# Design review: a minibinder for a bacterial MOSC domain-containing protein

The target is a bacterial MOSC domain-containing protein, or possibly one domain of it.

Target sequence: MNGIVKDILLAEKAGNALFSQHTAELHAGKGIVGDRYYLSQGTFSQTLKELPDFEVTLIEQEQIDKFNSTTGLTYSGADFRRNLVTKNININELVGKDFFVGKVKLRGIRLCEPCAHLSAMIGVQVLEHMVHKAGLRAQIIVGGEIHISDLITG

Starting binder sequence: MTLAERIGNNYALLSLAKYLLSLRRETGDEKFDAALKELVDEFKKDFPDDPTSEESREVIRRFEAL

The predicted pose of the binder on its target:
């Protein structure tokens, strides 16, 4: 079964609320045009700023739904601060693999685990309930335009 | 930090540390070692009932064998 892009979420600056967009342009080596991490990478050393693991983030709508059901909260994909909300695909299985979103080729790099920064923004429950469920970090291998409802194939 | 917060944060740090170790192994490049040392120092902070402890010890072993 192929996955689909349910939502595309960007923010111009760190700390801003993420906004849904119908389309986005992905640039290999740079990230998503207009997003807070475009050309801005890494939070540790200068060497880490050059790594591609911050270019695109994905999260499963199904994991958001399970979180809300378990906690009684009503968080959206924007609250989890990931770029792409997916359906019908197990994104954890994409670590170390190339996959497509429409015509764009991505490579799964590592899981987005919940961290202290996200917990400070949206509450400690994310640290308690979203371990191994909070998303995937991906590198853009072949850029291009993506759209809500694009197929995710791999 | 609560126990749950420490556990969750450790999984986030393990995700990064394992990626940096794979890059270090693939490239042989020592530029990752400073960041790895910072992560390893965090993993050495022991606390009871830590389900991440086996993974953390393995990361420590892999780093120290470099």

All structures and binding effects described here are predictions, and none has been measured.

## 1. E5Q/A35K

E5Q/A35K is expected to bind about as well as the starting design, which remains the incumbent. Binder E5, in helix 1, lies against target V124 and L127, while binder A35, in helix 2, meets target L48. Glutamine removes a charge beside nonpolar residues, and lysine adds one. Neither new side chain can be placed reliably, and the two effects could be small or could cancel.

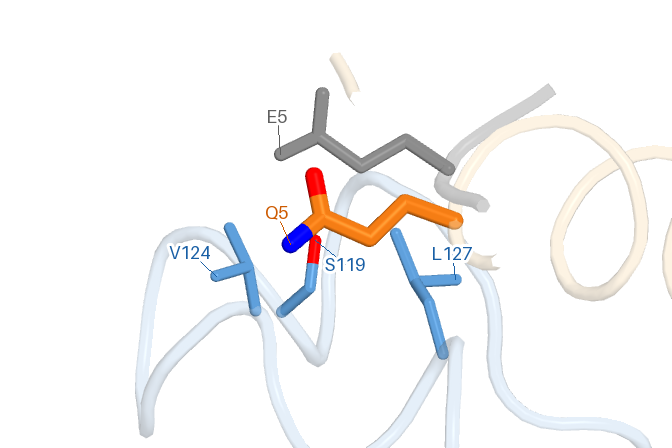
E5Q near target S119, V124 and L127, with the old side chain in gray, the new one in orange and target residues in blue. Here and below, any dashes link polar atoms that lie close in one sampled model; only those that persist from model to model count as bonds in the text.

## 2. Y19N

With Y19N, the design is expected to be a weaker binder. Binder Y19, in helix 1, rests against target D53, I109 and R110. The variant's pose is uncertain, but a short, polar asparagine probably cannot replace the broad surface that a ring offers to isoleucine and arginine.

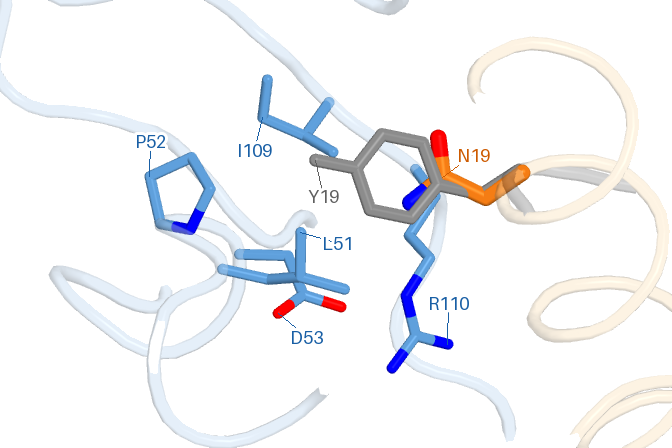
Y19N overlaid on the incumbent's pose, near target D53, I109 and R110.

## 3. S15Y

S15Y is expected to make a weaker binder. Binder S15, in helix 1, forms hydrogen bonds with target R110 and the backbone of target L111. Tyrosine also has a hydroxyl, but holds it much farther from the helix. Its placement is unresolved, though it plausibly loses those bonds and crowds the target strand.

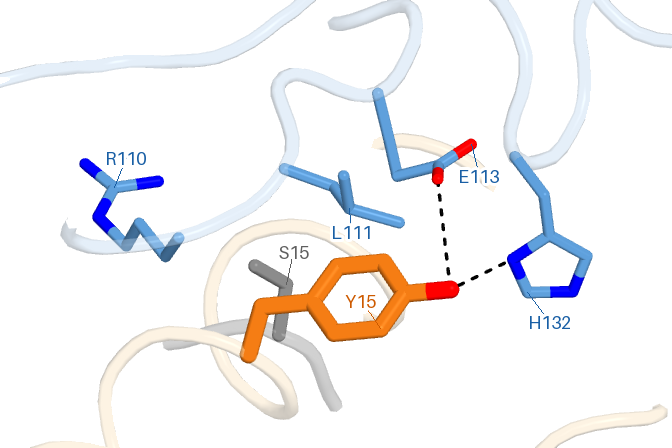
S15Y with target R110, L111, E113 and H132.

## 4. S15E/L23V

The S15E/L23V variant is expected to be a weaker binder than the incumbent. It replaces the hydrogen-bonding serine and shortens binder L23, which contacts target L51. Glutamate could in principle pair with target R110, but it cannot donate a hydrogen bond and brings a like charge toward target E113. Valine also suits a helix less well than leucine. With no dependable pose, either mutation could be responsible.

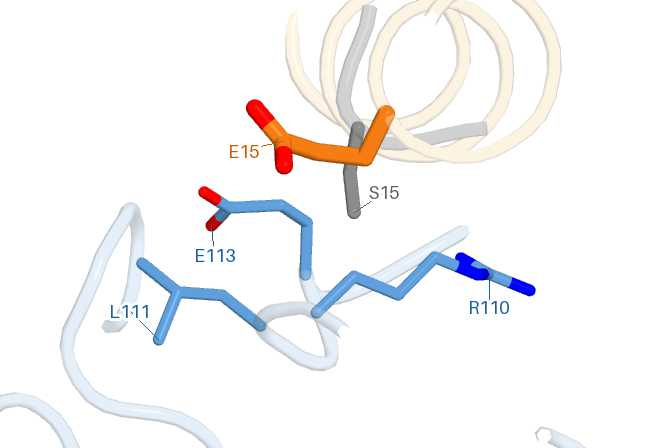
S15E beside target R110, L111 and E113.

## 5. S15Y/L20F

Combining S15Y with L20F is expected to give a weaker binder. In the incumbent, binder L20 sits against target L48, and phenylalanine keeps that position nonpolar while adding bulk. The new contacts are uncertain. S15Y is already unfavorable alone, so the result shows only that L20F does not rescue it.

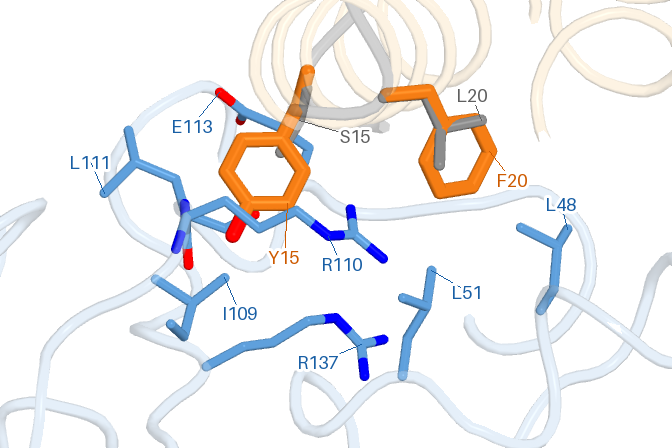
S15Y/L20F overlaid on the incumbent's pose, near target L48, L51, R110 and L111.

## 6. L16H/F32M

For L16H/F32M, the expectation is a weaker binder. Binder L16 contacts target F44 and R110, and binder F32, in helix 2, contacts target T47 and L51. Histidine makes the first position more polar, while methionine trades a rigid ring for a flexible chain. Either could loosen the packing, but the model is too uncertain to show how.

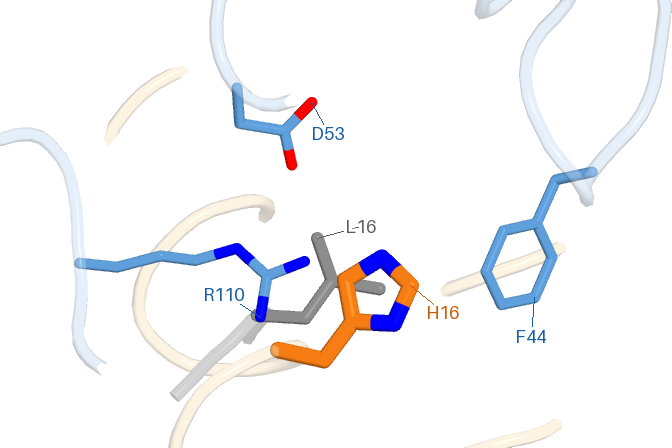
L16H with target F44, D53 and R110.

## 7. E5T

E5T leaves expected binding essentially unchanged, and the incumbent stays. Whether threonine keeps the glutamate's contacts with target V124 and L127 is unresolved. Together with E5Q/A35K, this suggests that the starting design does not depend on a negative charge at position 5, as would fit those nonpolar partners.

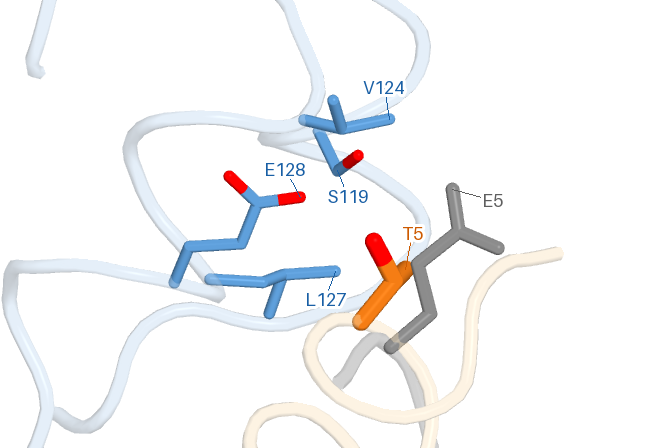
E5T near target S119, V124, L127 and E128.

## 8. Y11R/K31A

Y11R/K31A is expected to be a weaker binder. Binder Y11, in helix 1, lies against target loop residues E113, V131 and H132, and binder K31 touches target T47. Arginine might attract target E113, but gives up the aromatic face. No reliable pose emerges, and the loss of the ring cannot be separated from the trimming of the lysine.

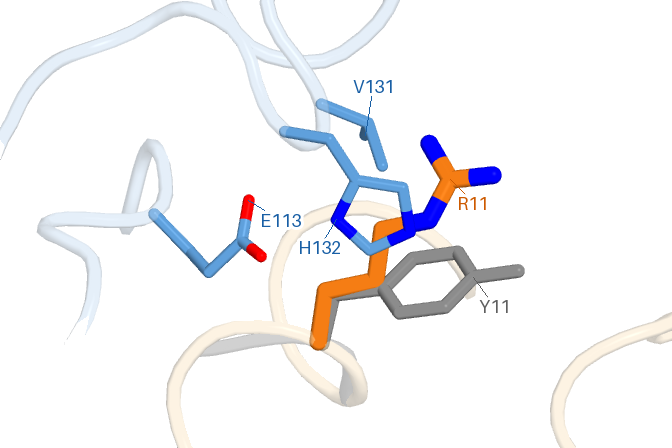
Y11R overlaid on the incumbent's pose, with target E113, V131 and H132.

## 9. F32Y/S56A

F32Y/S56A is expected to be a stronger binder and becomes the incumbent. Binder Y32 keeps the contact with target T47 but leaves target L51, which binder L20 now meets. Position 56, in helix 3, has no lasting target contact as serine or alanine.

Other helix 1 contacts shift too. Binder E5 exchanges target L127 for A120, and binder I7 takes up target L127. Binder L16 and Y19 lose target F44 and D53, respectively. The added hydroxyl may favor a different seating, or alanine may stabilize helix 3, but neither mutation is tested alone.

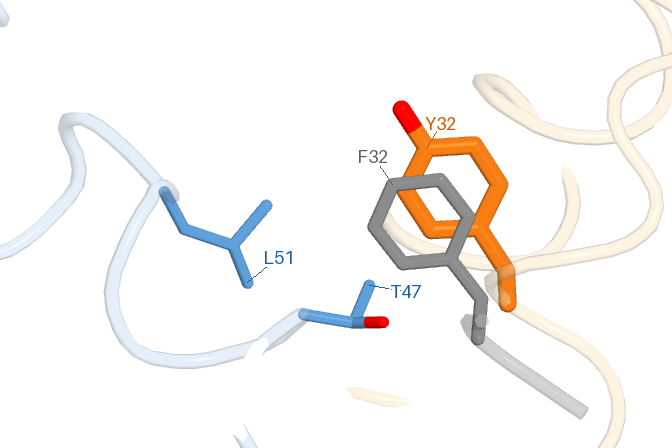
F32Y beside target T47 and L51.

## 10. A12G

With A12G, the design is expected to be a much stronger binder, and the mutation is carried forward. In the incumbent, binder A12 only grazes target R110 and E113, and glycine does the same. The new contacts appear nearer the start of helix 1, where binder L3 and I7 reach target V124. Glycine usually costs helix stability, so a reasonable inference is that removing the methyl lets the helix settle into better hydrophobic packing that outweighs this cost.

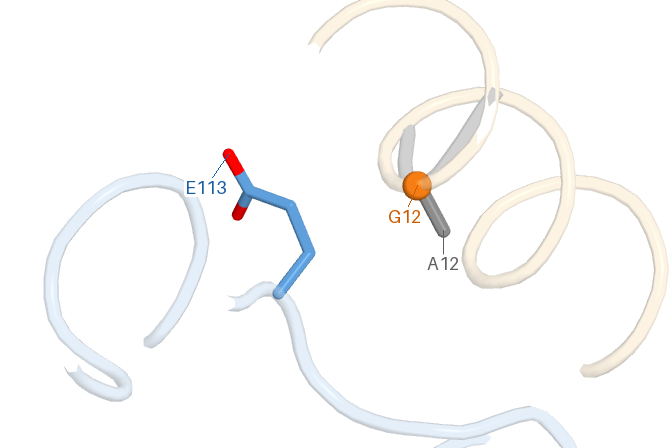
A12G next to target E113.

## 11. G8W

G8W is expected to produce a much weaker binder. Binder G8, one helical turn from G12, lightly brushes target P114, S119 and L127. Tryptophan presses against these and target V131, while binder L3 loses target V124. The large ring may wedge the helix away from its preferred position, so added local contact need not mean a better fit.

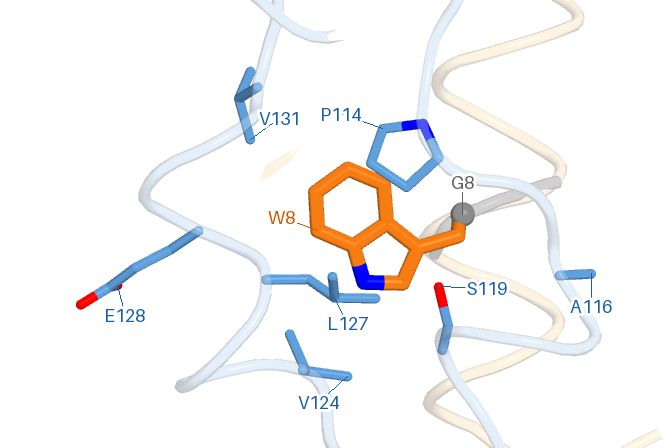
G8W among target P114, S119, V124, L127 and V131.

## 12. G8A/K18R

The G8A/K18R variant is expected to be a stronger binder and takes over as the incumbent. Binder A8 keeps the light contacts with target P114, S119 and L127 and also skims target C115 and A116. Binder position 18 only grazes target H132 before and after, and binder L16 loses a contact with target L48. A methyl may fill a shallow space and steady the helix where tryptophan is too bulky, although K18R could also account for the gain.

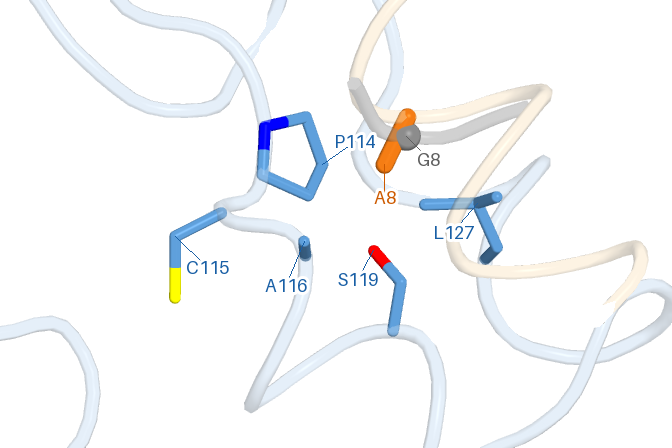
G8A among target P114, C115, A116, S119 and L127.

## 13. S22E

S22E is expected to yield a weaker binder. Binder position 22, in helix 1, makes no persistent target contact with either side chain, so the contacts do not explain the result. A longer-range effect of the added negative charge is one possibility.

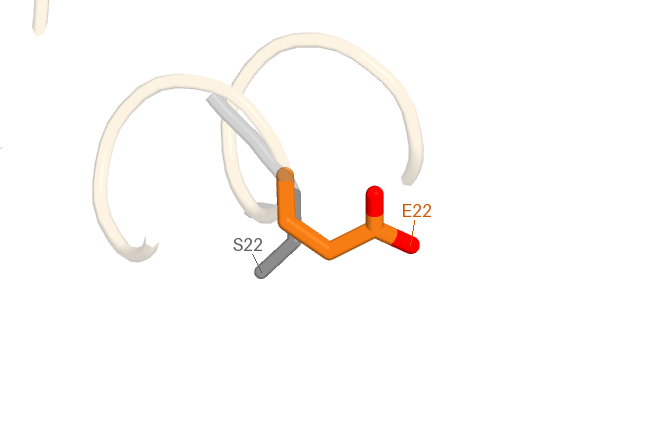
S22E, with no target residue close enough to draw.

## 14. L23M

After L23M, predicted binding is about the same, and the incumbent is kept. Binder L23 by now has only a glancing contact with target L51, and methionine has no steady partner. This contact appears to contribute little in the incumbent.

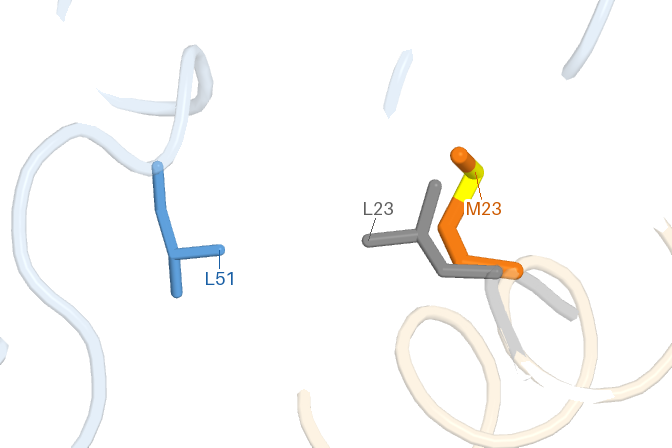
L23M near target L51.

## 15. D49N/T52S

D49N/T52S is expected to be a comparable binder and is not adopted. Binder positions 49, in a loop, and 52, in helix 3, have no sustained target contact before or after these conservative mutations. Binder L3 and I7 nevertheless lose target V124, which cautions against treating those contacts as the whole explanation for A12G.

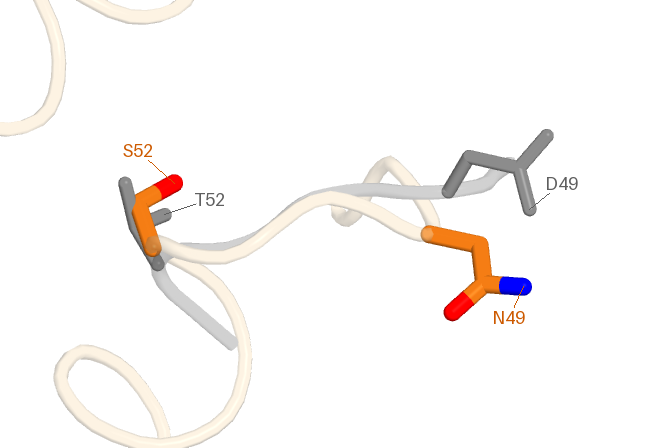
D49N/T52S, with no target residue within drawing range.

## 16. S22E/E54P

S22E paired with E54P is expected to make a much weaker binder. Neither binder position engages the target steadily in either design. The drop exceeds that of S22E alone, suggesting an added cost from E54P. Proline lacks a backbone amide hydrogen and may disturb helix 3, though the contacts themselves offer no explanation.

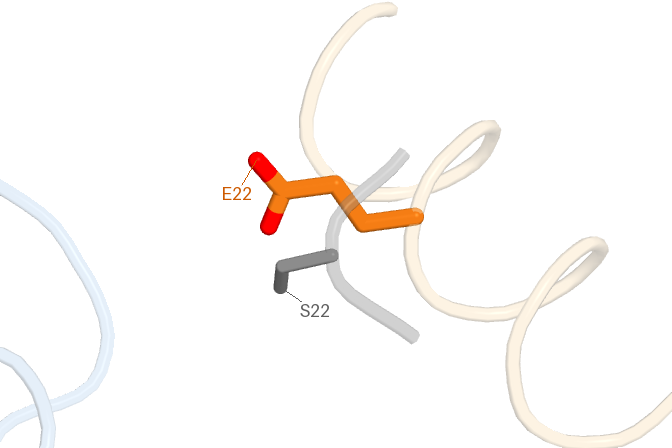
S22E in the double variant, with no target residue near enough to show.

## 17. Y11F/S15A

For Y11F/S15A, a much weaker binder is expected. Each mutation removes just a hydroxyl. Alanine cannot make the serine's side-chain hydrogen bonds at target R110 and L111, whereas phenylalanine retains a ring that could meet target E113, V131 and H132. The earlier S15 variants make the serine a likely cause, but the pose is uncertain and the tyrosine hydroxyl may matter too.

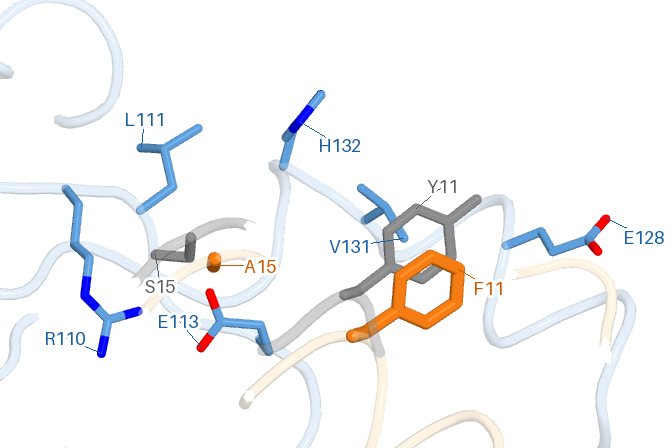
Y11F/S15A with target R110, L111, E113, V131 and H132.

## 18. E5N/I7Q

E5N/I7Q is expected to be a far weaker binder. In the incumbent, binder E5 lies against target A116 and A120, and binder I7 against target V124 and L127. Asparagine merely brushes A116, and glutamine finds no stable partner. Binder L3 also loses target V124, and binder A4 loses target S119 and G123.

New contacts from binder A8 to target C115 and L127, and from binder L16 to target L48, do not compensate. Because position 5 tolerates changes in the starting design, losing the hydrophobic isoleucine is the likelier cause, though it is not isolated.

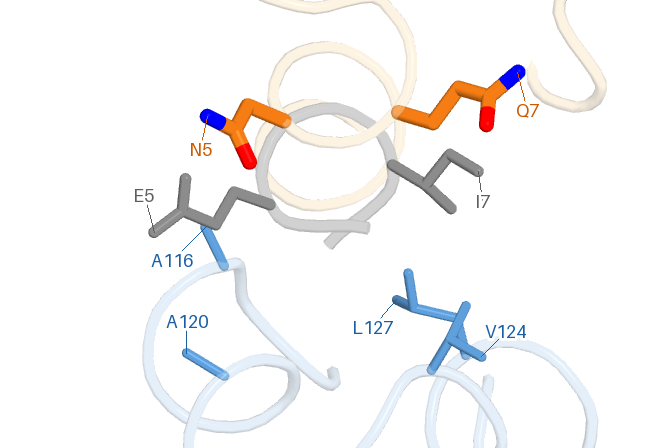
E5N/I7Q facing target A116, A120, V124 and L127.

## 19. A4F/L16Q

With A4F/L16Q, the design is expected to be a weaker binder. Binder A4 fits against target S119, G123 and V124, and phenylalanine trades G123 for L127. At binder position 16, glutamine contacts target F44 in place of R110.

Binder L3 loses target V124, and binder E5 loses target A116 and A120, while binder A8, L20 and L23 gain target L127, F44 and L51, respectively. The ring may displace the start of helix 1, or glutamine may give up useful packing on the arginine, and the two effects cannot be separated.

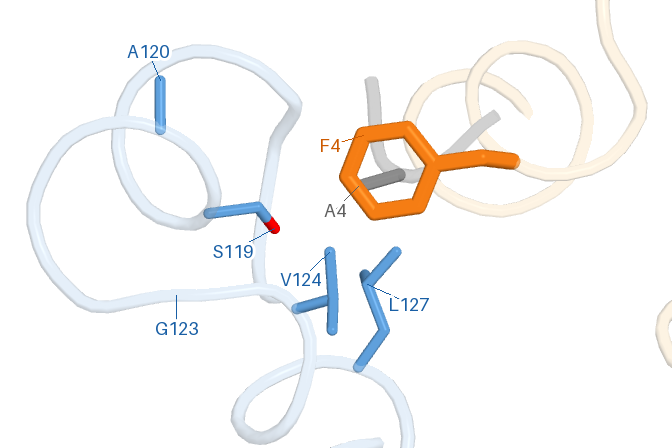
A4F against target S119, A120, G123, V124 and L127.

## The resulting design

The best design is variant 12, which carries G8A/A12G/K18R/F32Y/S56A. It is expected to be a much stronger binder than the start, and its interface is modelled with confidence.

Final binder sequence: MTLAERIANNYGLLSLARYLLSLRRETGDEKYDAALKELVDEFKKDFPDDPTSEEAREVIRRFEAL

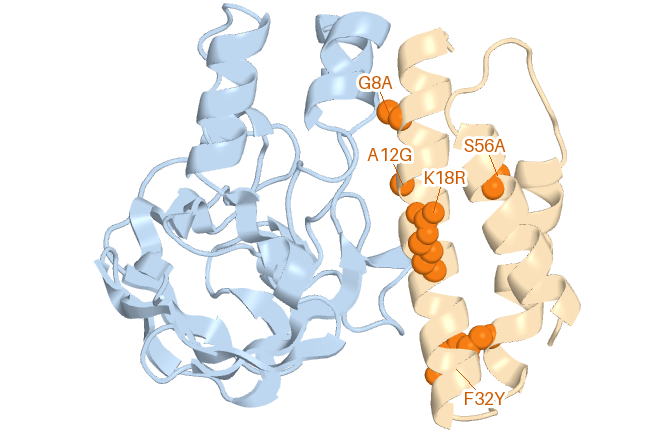
The final complex, with the target in pale blue, the binder in pale orange and side chains that differ from the start as orange spheres.

## What this target wants from a binder

The predictions favor an interface carried mainly by helix 1. At its start, they favor hydrophobic binder L3 and I7 against target V124, with I7 also covering target L127, and a small binder A4 beside target S119 and G123. Binder E5 meets target A116 and A120, though its charge appears dispensable in the starting design. Small residues are preferred along the same face, with alanine at binder position 8 and glycine at 12, the clearest gain from a single mutation.

Farther along, the favored design keeps binder Y11 against target E113, V131 and H132, and binder S15 hydrogen-bonded to target R110 and the L111 backbone. Every tested replacement of that serine comes with weaker predicted binding. Binder L16 and aromatic Y19 cover target R110, with Y19 also on target I109, and nonpolar binder L20 meets target L51. From helix 3, binder E55 hydrogen-bonds to target H132, a contact no mutation tests directly. Binder A8, R18, Y32 and A56 are supported only as members of their pairs.

The predictions disfavor a bulky ring at binder position 8 or 15, a short polar residue at 19 and glutamate at 22. Less directly, paired mutations argue against polar replacements at 7 and 16, bulk at 4, replacing the tyrosine at 11, and proline at 54.